# Side-chain replacements in a minibinder against an HPt domain

The target is a histidine-containing phosphotransfer (HPt) domain-containing protein from unclassified Lachnospiraceae, and the sequence shown may be just one of its domains.

Target sequence: MQIKDLAGHGFDLDEAMELCIGDEEIYKEVLETALEEGREKIPLLKNLMETEDYERYIIEAHGLKNAAKQIGAKNLSEIAKKSELEGKAGHIDFMKENHERLLGEYSKVVEVLQELF

Starting binder, 81 residues: MEDEELEELKKKLEKLKEKTDFPREKRWYKILIRIVDKLMEKAEKESPEEREKNLKKIEKLVDEFLDDVEMEREYERKKKQ

Folding the sequences together gives this model.
Amino acid sequence: MQIKDLAGHGFDLDEAMELCIGDEEIYKEVLETALEEGREKIPLLKNLMETEDYERYIIEAHGLKNAAKQIGAKNLSEIAKKSELEGKAGHIDFMKENHERLLGEYSKVVEVLQELF
Amino acid sequence: MEDEELEELKKKLEKLKEKTDFPREKRWYKILIRIVDKLMEKAEKESPEEREKNLKKIEKLVDEFLDDVEMEREYERKKKQ
């Protein structure tokens, strides 16, 4: 798999490449960093939900929204954004309901990135 | 001009990278520095308008990341009280 193939997996490469100043090697570093972070953040998010640390979960969702945007994973970014905003508004039930959707999308993104590397 | 602003931004990012103990923050500072280096390489070939546009983009990316860092630091301070 090559970076150009990500477009077939739901990534918006035009926006992501623009954020990297059109430099494919920089984008590759961003993608590799996102893969490493995803391997760490997925179990972290599971633990935060299990221990009911919703304040930290919101912080992690905020960071995920930004990281997903950086790599062009728009669906993941929007799902994380909803958890952040609803959580900040006190709608913890929404966060709980959205959690599995967020993990599912995040896991799919990580799987695609693993095939790239 | 824009080169001086990019060099100042690079120095700021290098200092932040050196100060942080968090591997996640170091990884992102390294990426941001790479973007700044790329912009300095391109600046000689770009119009003033292109240089200003790119400078604003990297400044926004840096500001967004620093906001992420501050949120984490505020959470950690509250937790230690």
């Amino acid at each position: 798999m090559q970076i150009k193939d990500l477009a077939g997996h739901g990534f918006d490469l035009d926006e992501a490449m623009e954020l990297c100043i059109g430099d494919e090697e920089i984008y590759k570093e961003v993608l590799e960093t996102a893969l490493e972070e995803g391997r760490e953040k997925i179990p972290l998010l599971k633990n935060l939900m299990e221990t009911e640390d919703y304040e930290r979960y919101i912080i992690e969702a905020h960071g995920l929204k930004n990281a997903a945007k950086q790599i062009g994973a728009k669906n993941l970014s929007e799902i994380a954004k909803k958890s952040e905003l609803e959580g900040k508004a006190g709608h913890i039930d929404f966060m709980k309901e959205n959690h599995e959707r967020l993990l599912g999308e995040y896991s799919k993104v990580v799987e695609v990135l693993q095939e790239l590397f | 001009m824009e080169d001086e602003e990019l060099e100042e931004l690079k120095k700021k990012l290098e200092k932040l990278k050196e100060k942080t103990d968090f591997p996640r923050e170091k990884r992102w500072y390294k990426i941001l520095i790479r973007i700044v280096d790329k912009l300095m390489e391109k600046a000689e070939k770009e119009s003033p308008e292109e240089r200003e546009k790119n400078l604003k983009k990297i400044e926004k990316l840096v500001d967004e990341f620093l906001d992420d860092v501050e949120m984490e630091r505020e959470y950690e301070r509250k937790k230690k009280q």

The site is mostly helical. The binder's second helix lies along an acidic stretch of the target, from the loop at Ile21 and Asp23 to Glu37, while its third helix reaches the target's Asp53, Arg56, Ile59 and His62. All structures and outcomes here are computed, not measured, with each variant judged by the score of its predicted interface. Each is built on and compared with the incumbent, the best design so far.

## Y75K/E76Q

The binder's Tyr75 lies against the target's Glu55, Arg56 and Ile59 and hydrogen-bonds to Asp53, while binder Glu76 pairs with Arg56. Replacing both is far inferior by the score. Lys75 only grazes Ile59 and Gln76 finds no stable partner, so the likely cost is losing ring packing and a salt bridge together.

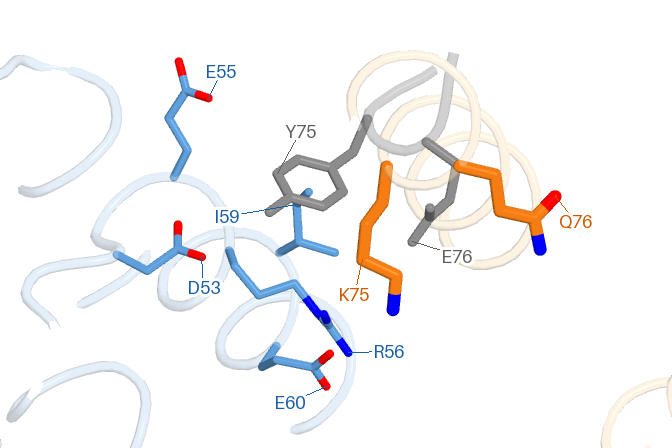
Y75K/E76Q near target Asp53, Glu55, Arg56 and Ile59, with old side chains gray, new ones orange and target residues blue. Here and below, any dashes link polar atoms that lie close in one sampled model; only those that persist from model to model count as bonds in the text.

## D68E/Y75M

Binder Asp68 hydrogen-bonds to the target's His62 and Asn66, and is replaced along with Tyr75. The score rates this variant inferior. Glu68 touches target His62 and Gly63 without those bonds, and Met75 keeps the tyrosine's packing partners but not its bond to Asp53. Either the lost polar contacts or the missing ring could be responsible.

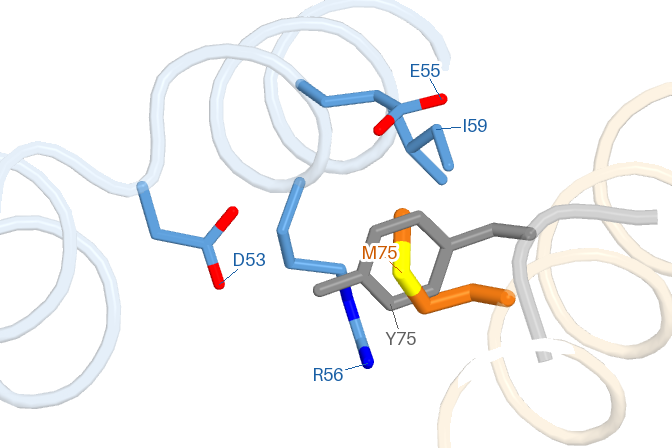
Y75M beside target Asp53, Glu55, Arg56 and Ile59.

## R27Y/K38R

Binder Arg27 rests on target Thr33 and pairs with Glu36; binder Lys38 lies on Ile26 and pairs with Asp23. The result is inferior to the incumbent. Tyr27 trades the salt bridge for hydrogen bonds to Thr33 and the Glu29 backbone, while Arg38 reproduces the lysine's contacts. Binder Lys78 also loses its bridge to target Glu55, but no single cause stands out.

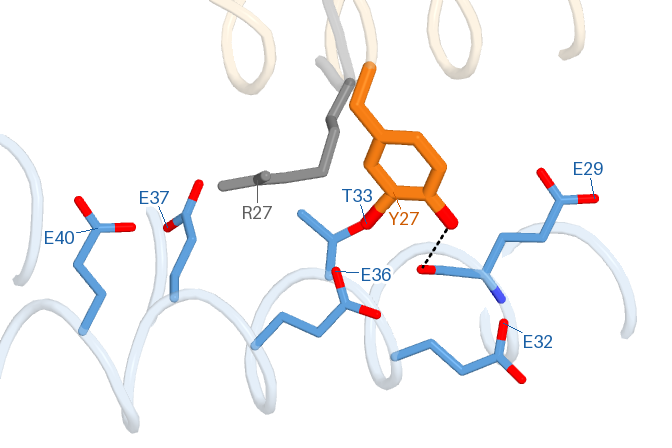
R27Y among target Glu29, Thr33 and Glu36.

## R24N/W28F

The binder's Arg24 touches target Glu37. Its Trp28 hydrogen-bonds to the same glutamate and covers Val30, Thr33 and Gln70. By the score, the pair is inferior. Asn24 scarcely reaches Glu37, and Phe28 keeps only Gln70. The smaller ring has no hydrogen-bond donor, which plausibly contributes.

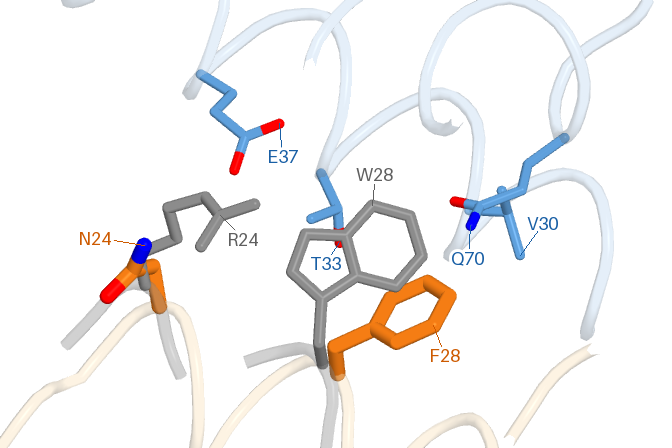
R24N/W28F with target Val30, Thr33, Glu37 and Gln70.

## M71Q/Y75S

Binder Met71 sits against the target's Ile59 and His62, one helical turn from Tyr75, which shares Ile59. Changing both gives an inferior score. Gln71 gains a hydrogen bond to His62 but leaves Ile59, and Ser75 hardly reaches it. Uncovering this hydrophobic side chain probably outweighs the new bond.

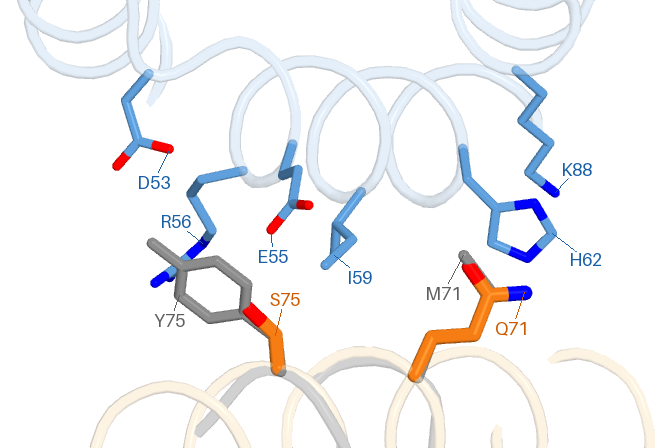
M71Q/Y75S around target Arg56, Ile59 and His62.

## I35K/L39F

In the second helix, binder Ile35 contacts target Ile21 and Ile26, and binder Leu39 also contacts Ile21. This variant is far superior by the score and becomes the incumbent, with both replacements carried forward.

Lys35 runs along the target's Leu19, Cys20 and Ile26 and hydrogen-bonds to the Leu19 backbone and Gln70. Lysine can suit such a site because its carbon chain packs while its amine reaches polar partners. Phe39 only brushes Ile21, so Lys35 is the likelier source of the gain, though it is not tested alone. Elsewhere, binder Lys30 pairs with target Glu29, and Trp28 shifts from target Gln70 to Ala67.

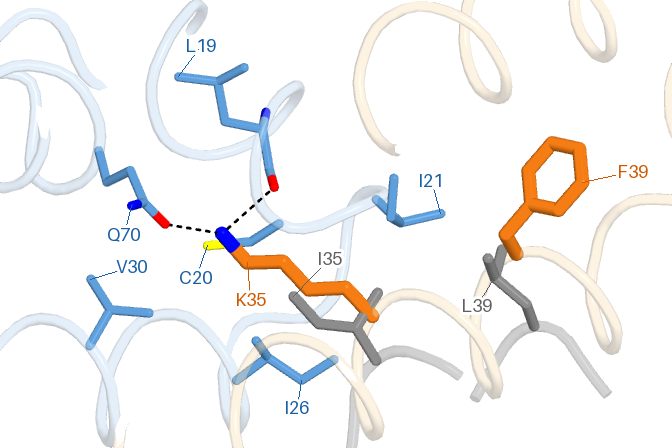
I35K/L39F near target Leu19, Cys20, Ile21, Ile26 and Gln70.

## F39Y/L61V

Binder Phe39 has only marginal contact with target Ile21, whereas Leu61, in the third helix, sits against target Leu19 and Gln70. The variant proves inferior by the score. Tyr39 stays marginal, the shorter Val61 withdraws from both partners, and binder Trp28 loses target Ala67. Looser packing may explain the decline.

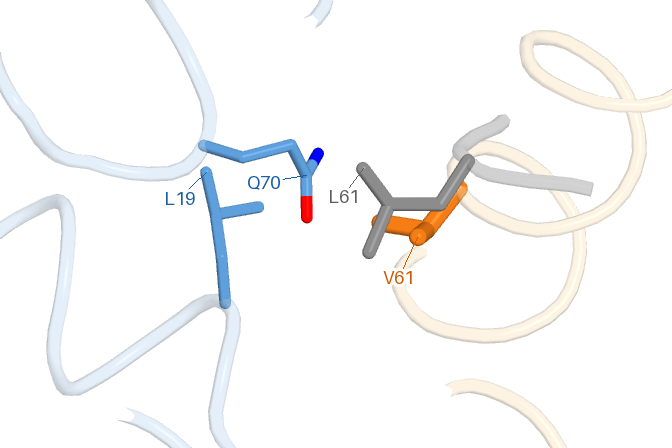
L61V facing target Leu19 and Gln70.

## L61V/D67T

Here the replacement of Leu61 accompanies one at binder Asp67, which just grazes target His62. The score is essentially unchanged, and the incumbent stays. Val61 holds Gln70 but not Leu19, and Thr67 remains peripheral. Valine is thus tolerable in this setting and cannot simply be blamed for the previous result.

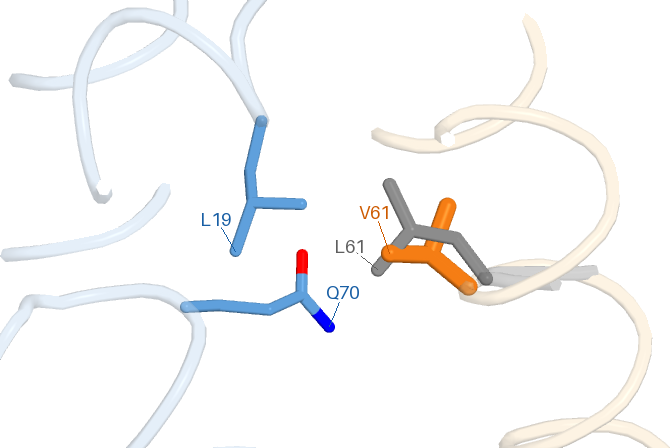
L61V with target Leu19 and Gln70.

## R34G/Y75Q

Binder Arg34 lies over target Ile26 and forms a salt bridge with Glu29; it is replaced together with Tyr75. The outcome is inferior by the score. Gly34 gives up nearly all contact, and Gln75 keeps target Arg56 and Ile59 but loses Asp53 and Glu55. Both losses could matter, as could glycine's tendency to destabilize a helix.

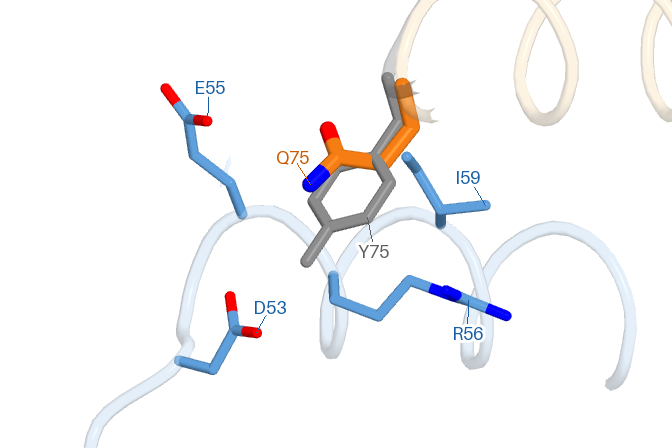
Y75Q beside target Asp53, Glu55, Arg56 and Ile59.

## W28F/K35R

Binder Trp28 now covers target Val30, Thr33 and Ala67 and bonds to Glu37, while Lys35 bridges Leu19 and Gln70. Although both replacements are conservative, the score finds them far inferior. Phe28 loses Val30, Ala67 and the hydrogen bond. Arg35 keeps both of the lysine's hydrogen bonds but no longer packs against Leu19 or Cys20. Shape seems to matter here as well as chemical class.

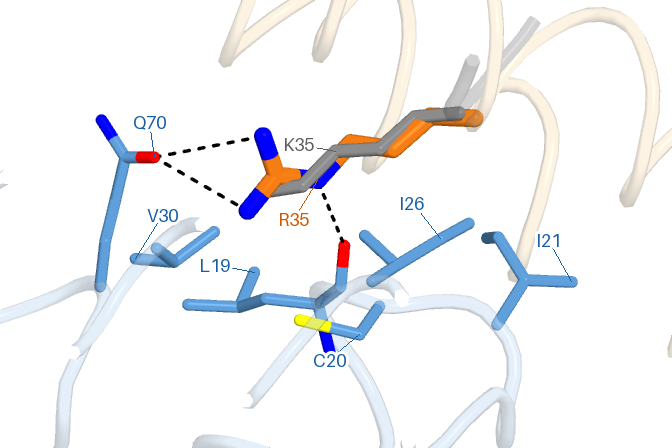
K35R among target Leu19, Cys20, Ile26 and Gln70.

## I58M/M71Q

The binder's Ile58 touches target Ile21, and its Met71 touches Ile59 and His62. This combination is far inferior to the incumbent. Met58 retains Ile21, while Gln71 again bonds to His62 and abandons Ile59. That repeated loss suggests position 71 needs a nonpolar side chain, although binder Lys57 and Leu61 also shed contacts.

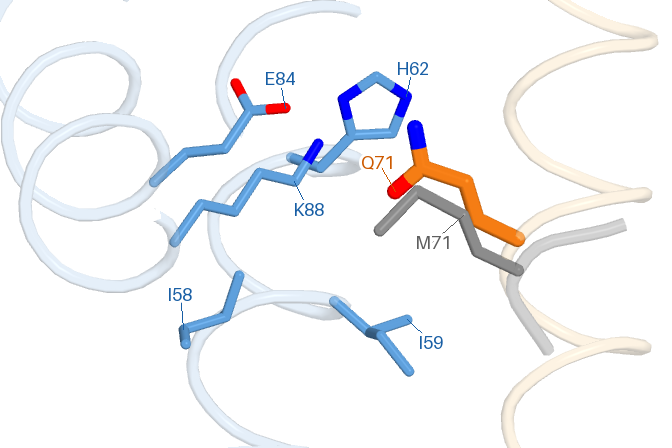
M71Q near target Ile59 and His62.

## K30R/K42E

Binder Lys30 pairs with target Glu29, and binder Lys42 hydrogen-bonds to the Ile21 backbone. The score shows no real difference, so neither replacement is kept. Arg30 preserves the salt bridge, while Glu42 loses the backbone bond, which therefore looks dispensable.

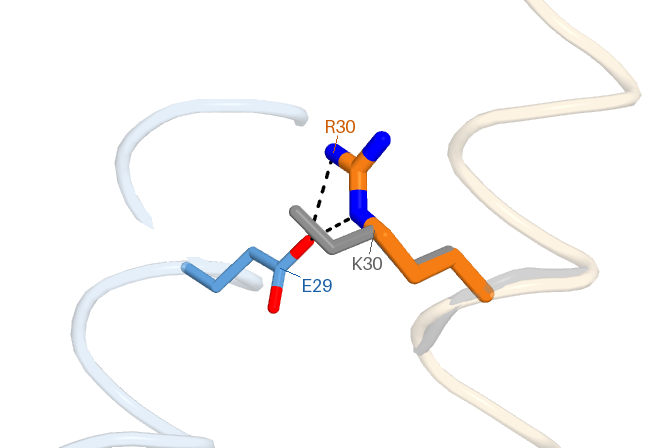
K30R opposite target Glu29.

## K38E/L61Y

Binder Lys38 lies across target Ile21 and Ile26 and pairs with Asp23; binder Leu61 meets Leu19 and Gln70. Together the replacements are far inferior by the score. Glu38 keeps the packing but sets a negative charge beside Asp23, and Tyr61 loses Gln70. Repulsion is a likely cause, though the bulkier ring may add to it.

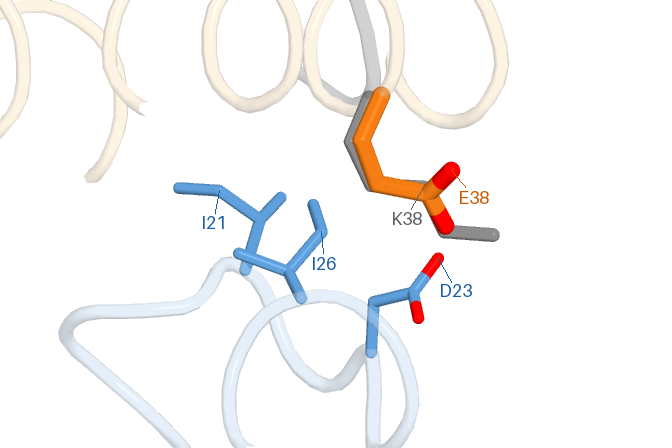
K38E against target Ile21, Asp23 and Ile26.

## I31K/K42L

Binder Ile31 nestles against target Glu29, Val30 and Thr33, and is replaced along with Lys42, the donor to the Ile21 backbone. A far inferior score follows. Lys31 loses Thr33, binder Lys30 loses its bridge to Glu29, and Leu42 makes little contact. Since the bond from position 42 was expendable in K30R/K42E, suspicion falls on putting a charge into the snug site at 31.

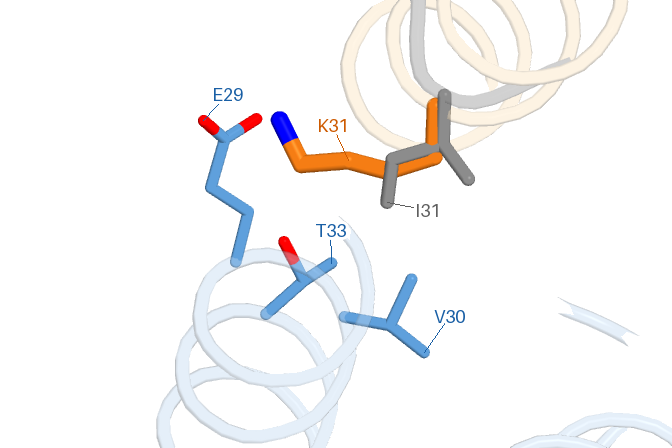
I31K with target Glu29, Val30 and Thr33.

## W28Y/D68Y

Binder Trp28 bonds to target Glu37 amid its packing contacts, while binder Asp68 at this stage simply rests on His62. The variant is level with the incumbent and is not adopted. Tyr28 loses Val30 and Ala67 but, unlike phenylalanine, keeps the bond to Glu37. Tyr68 spreads over target Ile59, His62 and Gly63 and bonds to Lys41 and Glu60. A donor at 28 may be what counts, or gains at 68 may mask a loss.

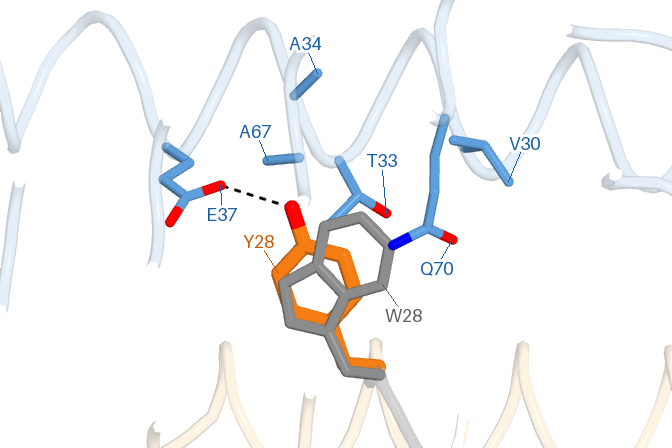
W28Y near target Val30, Thr33, Glu37 and Ala67.

## K38G/K78Y

Both binder lysines form salt bridges, Lys38 with target Asp23 and Lys78 with Glu55. By the score, their replacement is far inferior. Gly38 retains only a trace of contact with Ile26, and Tyr78 touches Glu55 without pairing charges. Losing both bridges, the packing at 38 and perhaps some helix stability could account for this.

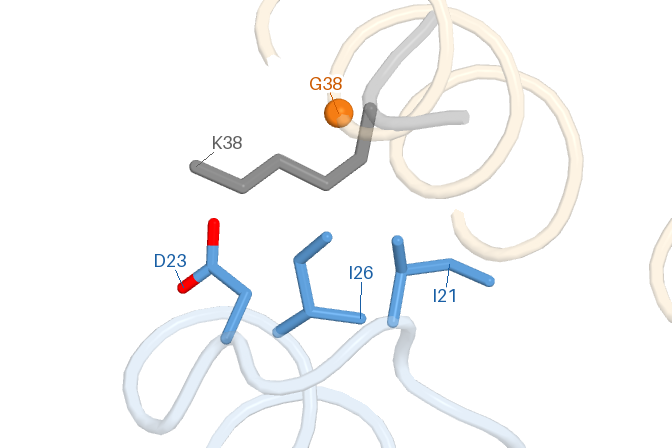
K38G by target Ile21, Asp23 and Ile26.

## R27E/E72A

Binder Arg27 pairs with target Glu36. Binder Glu72 pairs with Arg56 and touches Ile59, but also lies close to the like-charged Glu60. The score hardly moves, and the incumbent stands. Glu27 sits near target Glu29, and Ala72 makes almost no contact. Relief of repulsion at Glu60 may offset the losses, or these bridges may contribute little.

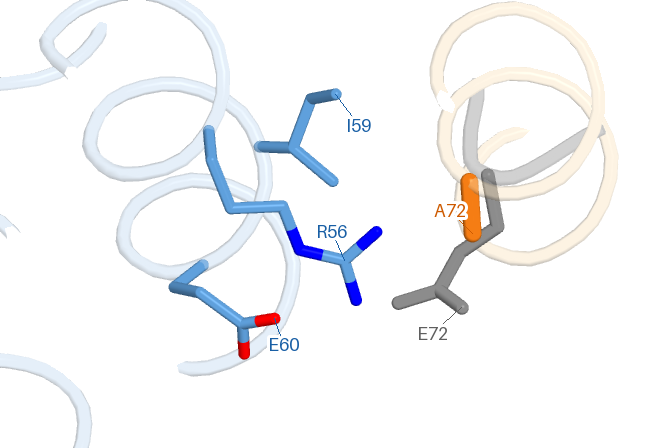
E72A near target Arg56, Ile59 and Glu60.

## R24F/K57I

Binder Arg24 forms a salt bridge with target Glu37, and binder Lys57 forms one with Glu18 while touching Leu19. The variant is superior by the score, and both replacements are kept. Phe24 lies across target Glu36, Glu37 and Glu40, presumably on their aliphatic portions. Ile57 contacts Glu18, Leu19 and Ile21, while binder Lys53 takes over the bridge to Glu18. Broader packing probably helps, but the credit cannot be divided.

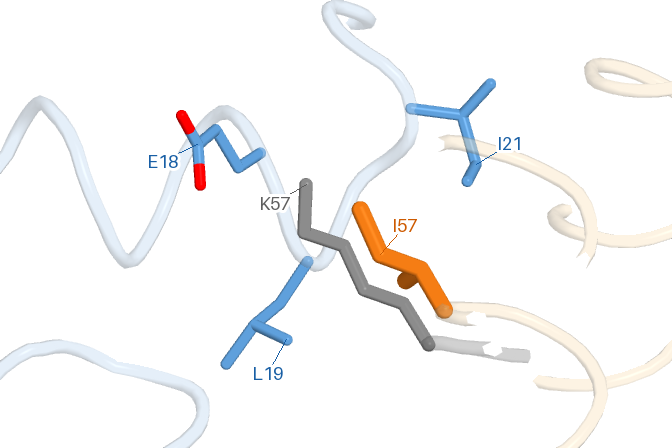
K57I against target Glu18, Leu19 and Ile21.

## The resulting design

The best design overall carries R24F/I35K/L39F/K57I. It is far superior to the start by the score, and its interface is predicted with confidence.

Final sequence: MEDEELEELKKKLEKLKEKTDFPFEKRWYKILIRKVDKFMEKAEKESPEEREKNLKIIEKLVDEFLDDVEMEREYERKKKQ

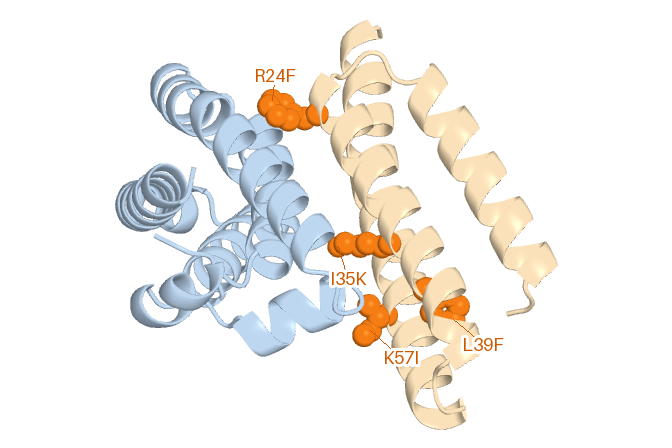
The final complex, with the target pale blue, the binder pale orange and side chains that differ from the start as orange spheres.

## What the predictions favor

Because every variant changes two residues, these preferences are inferences. On the binder's second helix, the predictions favor an aromatic hydrogen-bond donor at 28 for target Glu37, and isoleucine at 31 against Val30 and Thr33. They favor lysine at 35, reaching the target's Leu19 backbone and Gln70, and lysine at 38, pairing with Asp23. Arginine at 34 complements target Glu29, and phenylalanine at 24 suits the surface around Glu37.

On the third helix, they favor nonpolar residues at 57 and 61 around target Leu19, with Met71 and Tyr75 covering target Ile59. All four variants lacking Tyr75 are inferior, and its ring probably matters more than its bond to Asp53, which the final design lacks. Binder positions 27, 42, 67 and 72 appear more forgiving.

The changes to avoid are phenylalanine at 28, lysine at 31, an acid at 38, glycine at 34 or 38, and polar replacements that uncover Ile59. Although the site is acidic, added positive charge is no general remedy: the modelled interface favors side chains that pack closely and place their polar ends at a specific partner.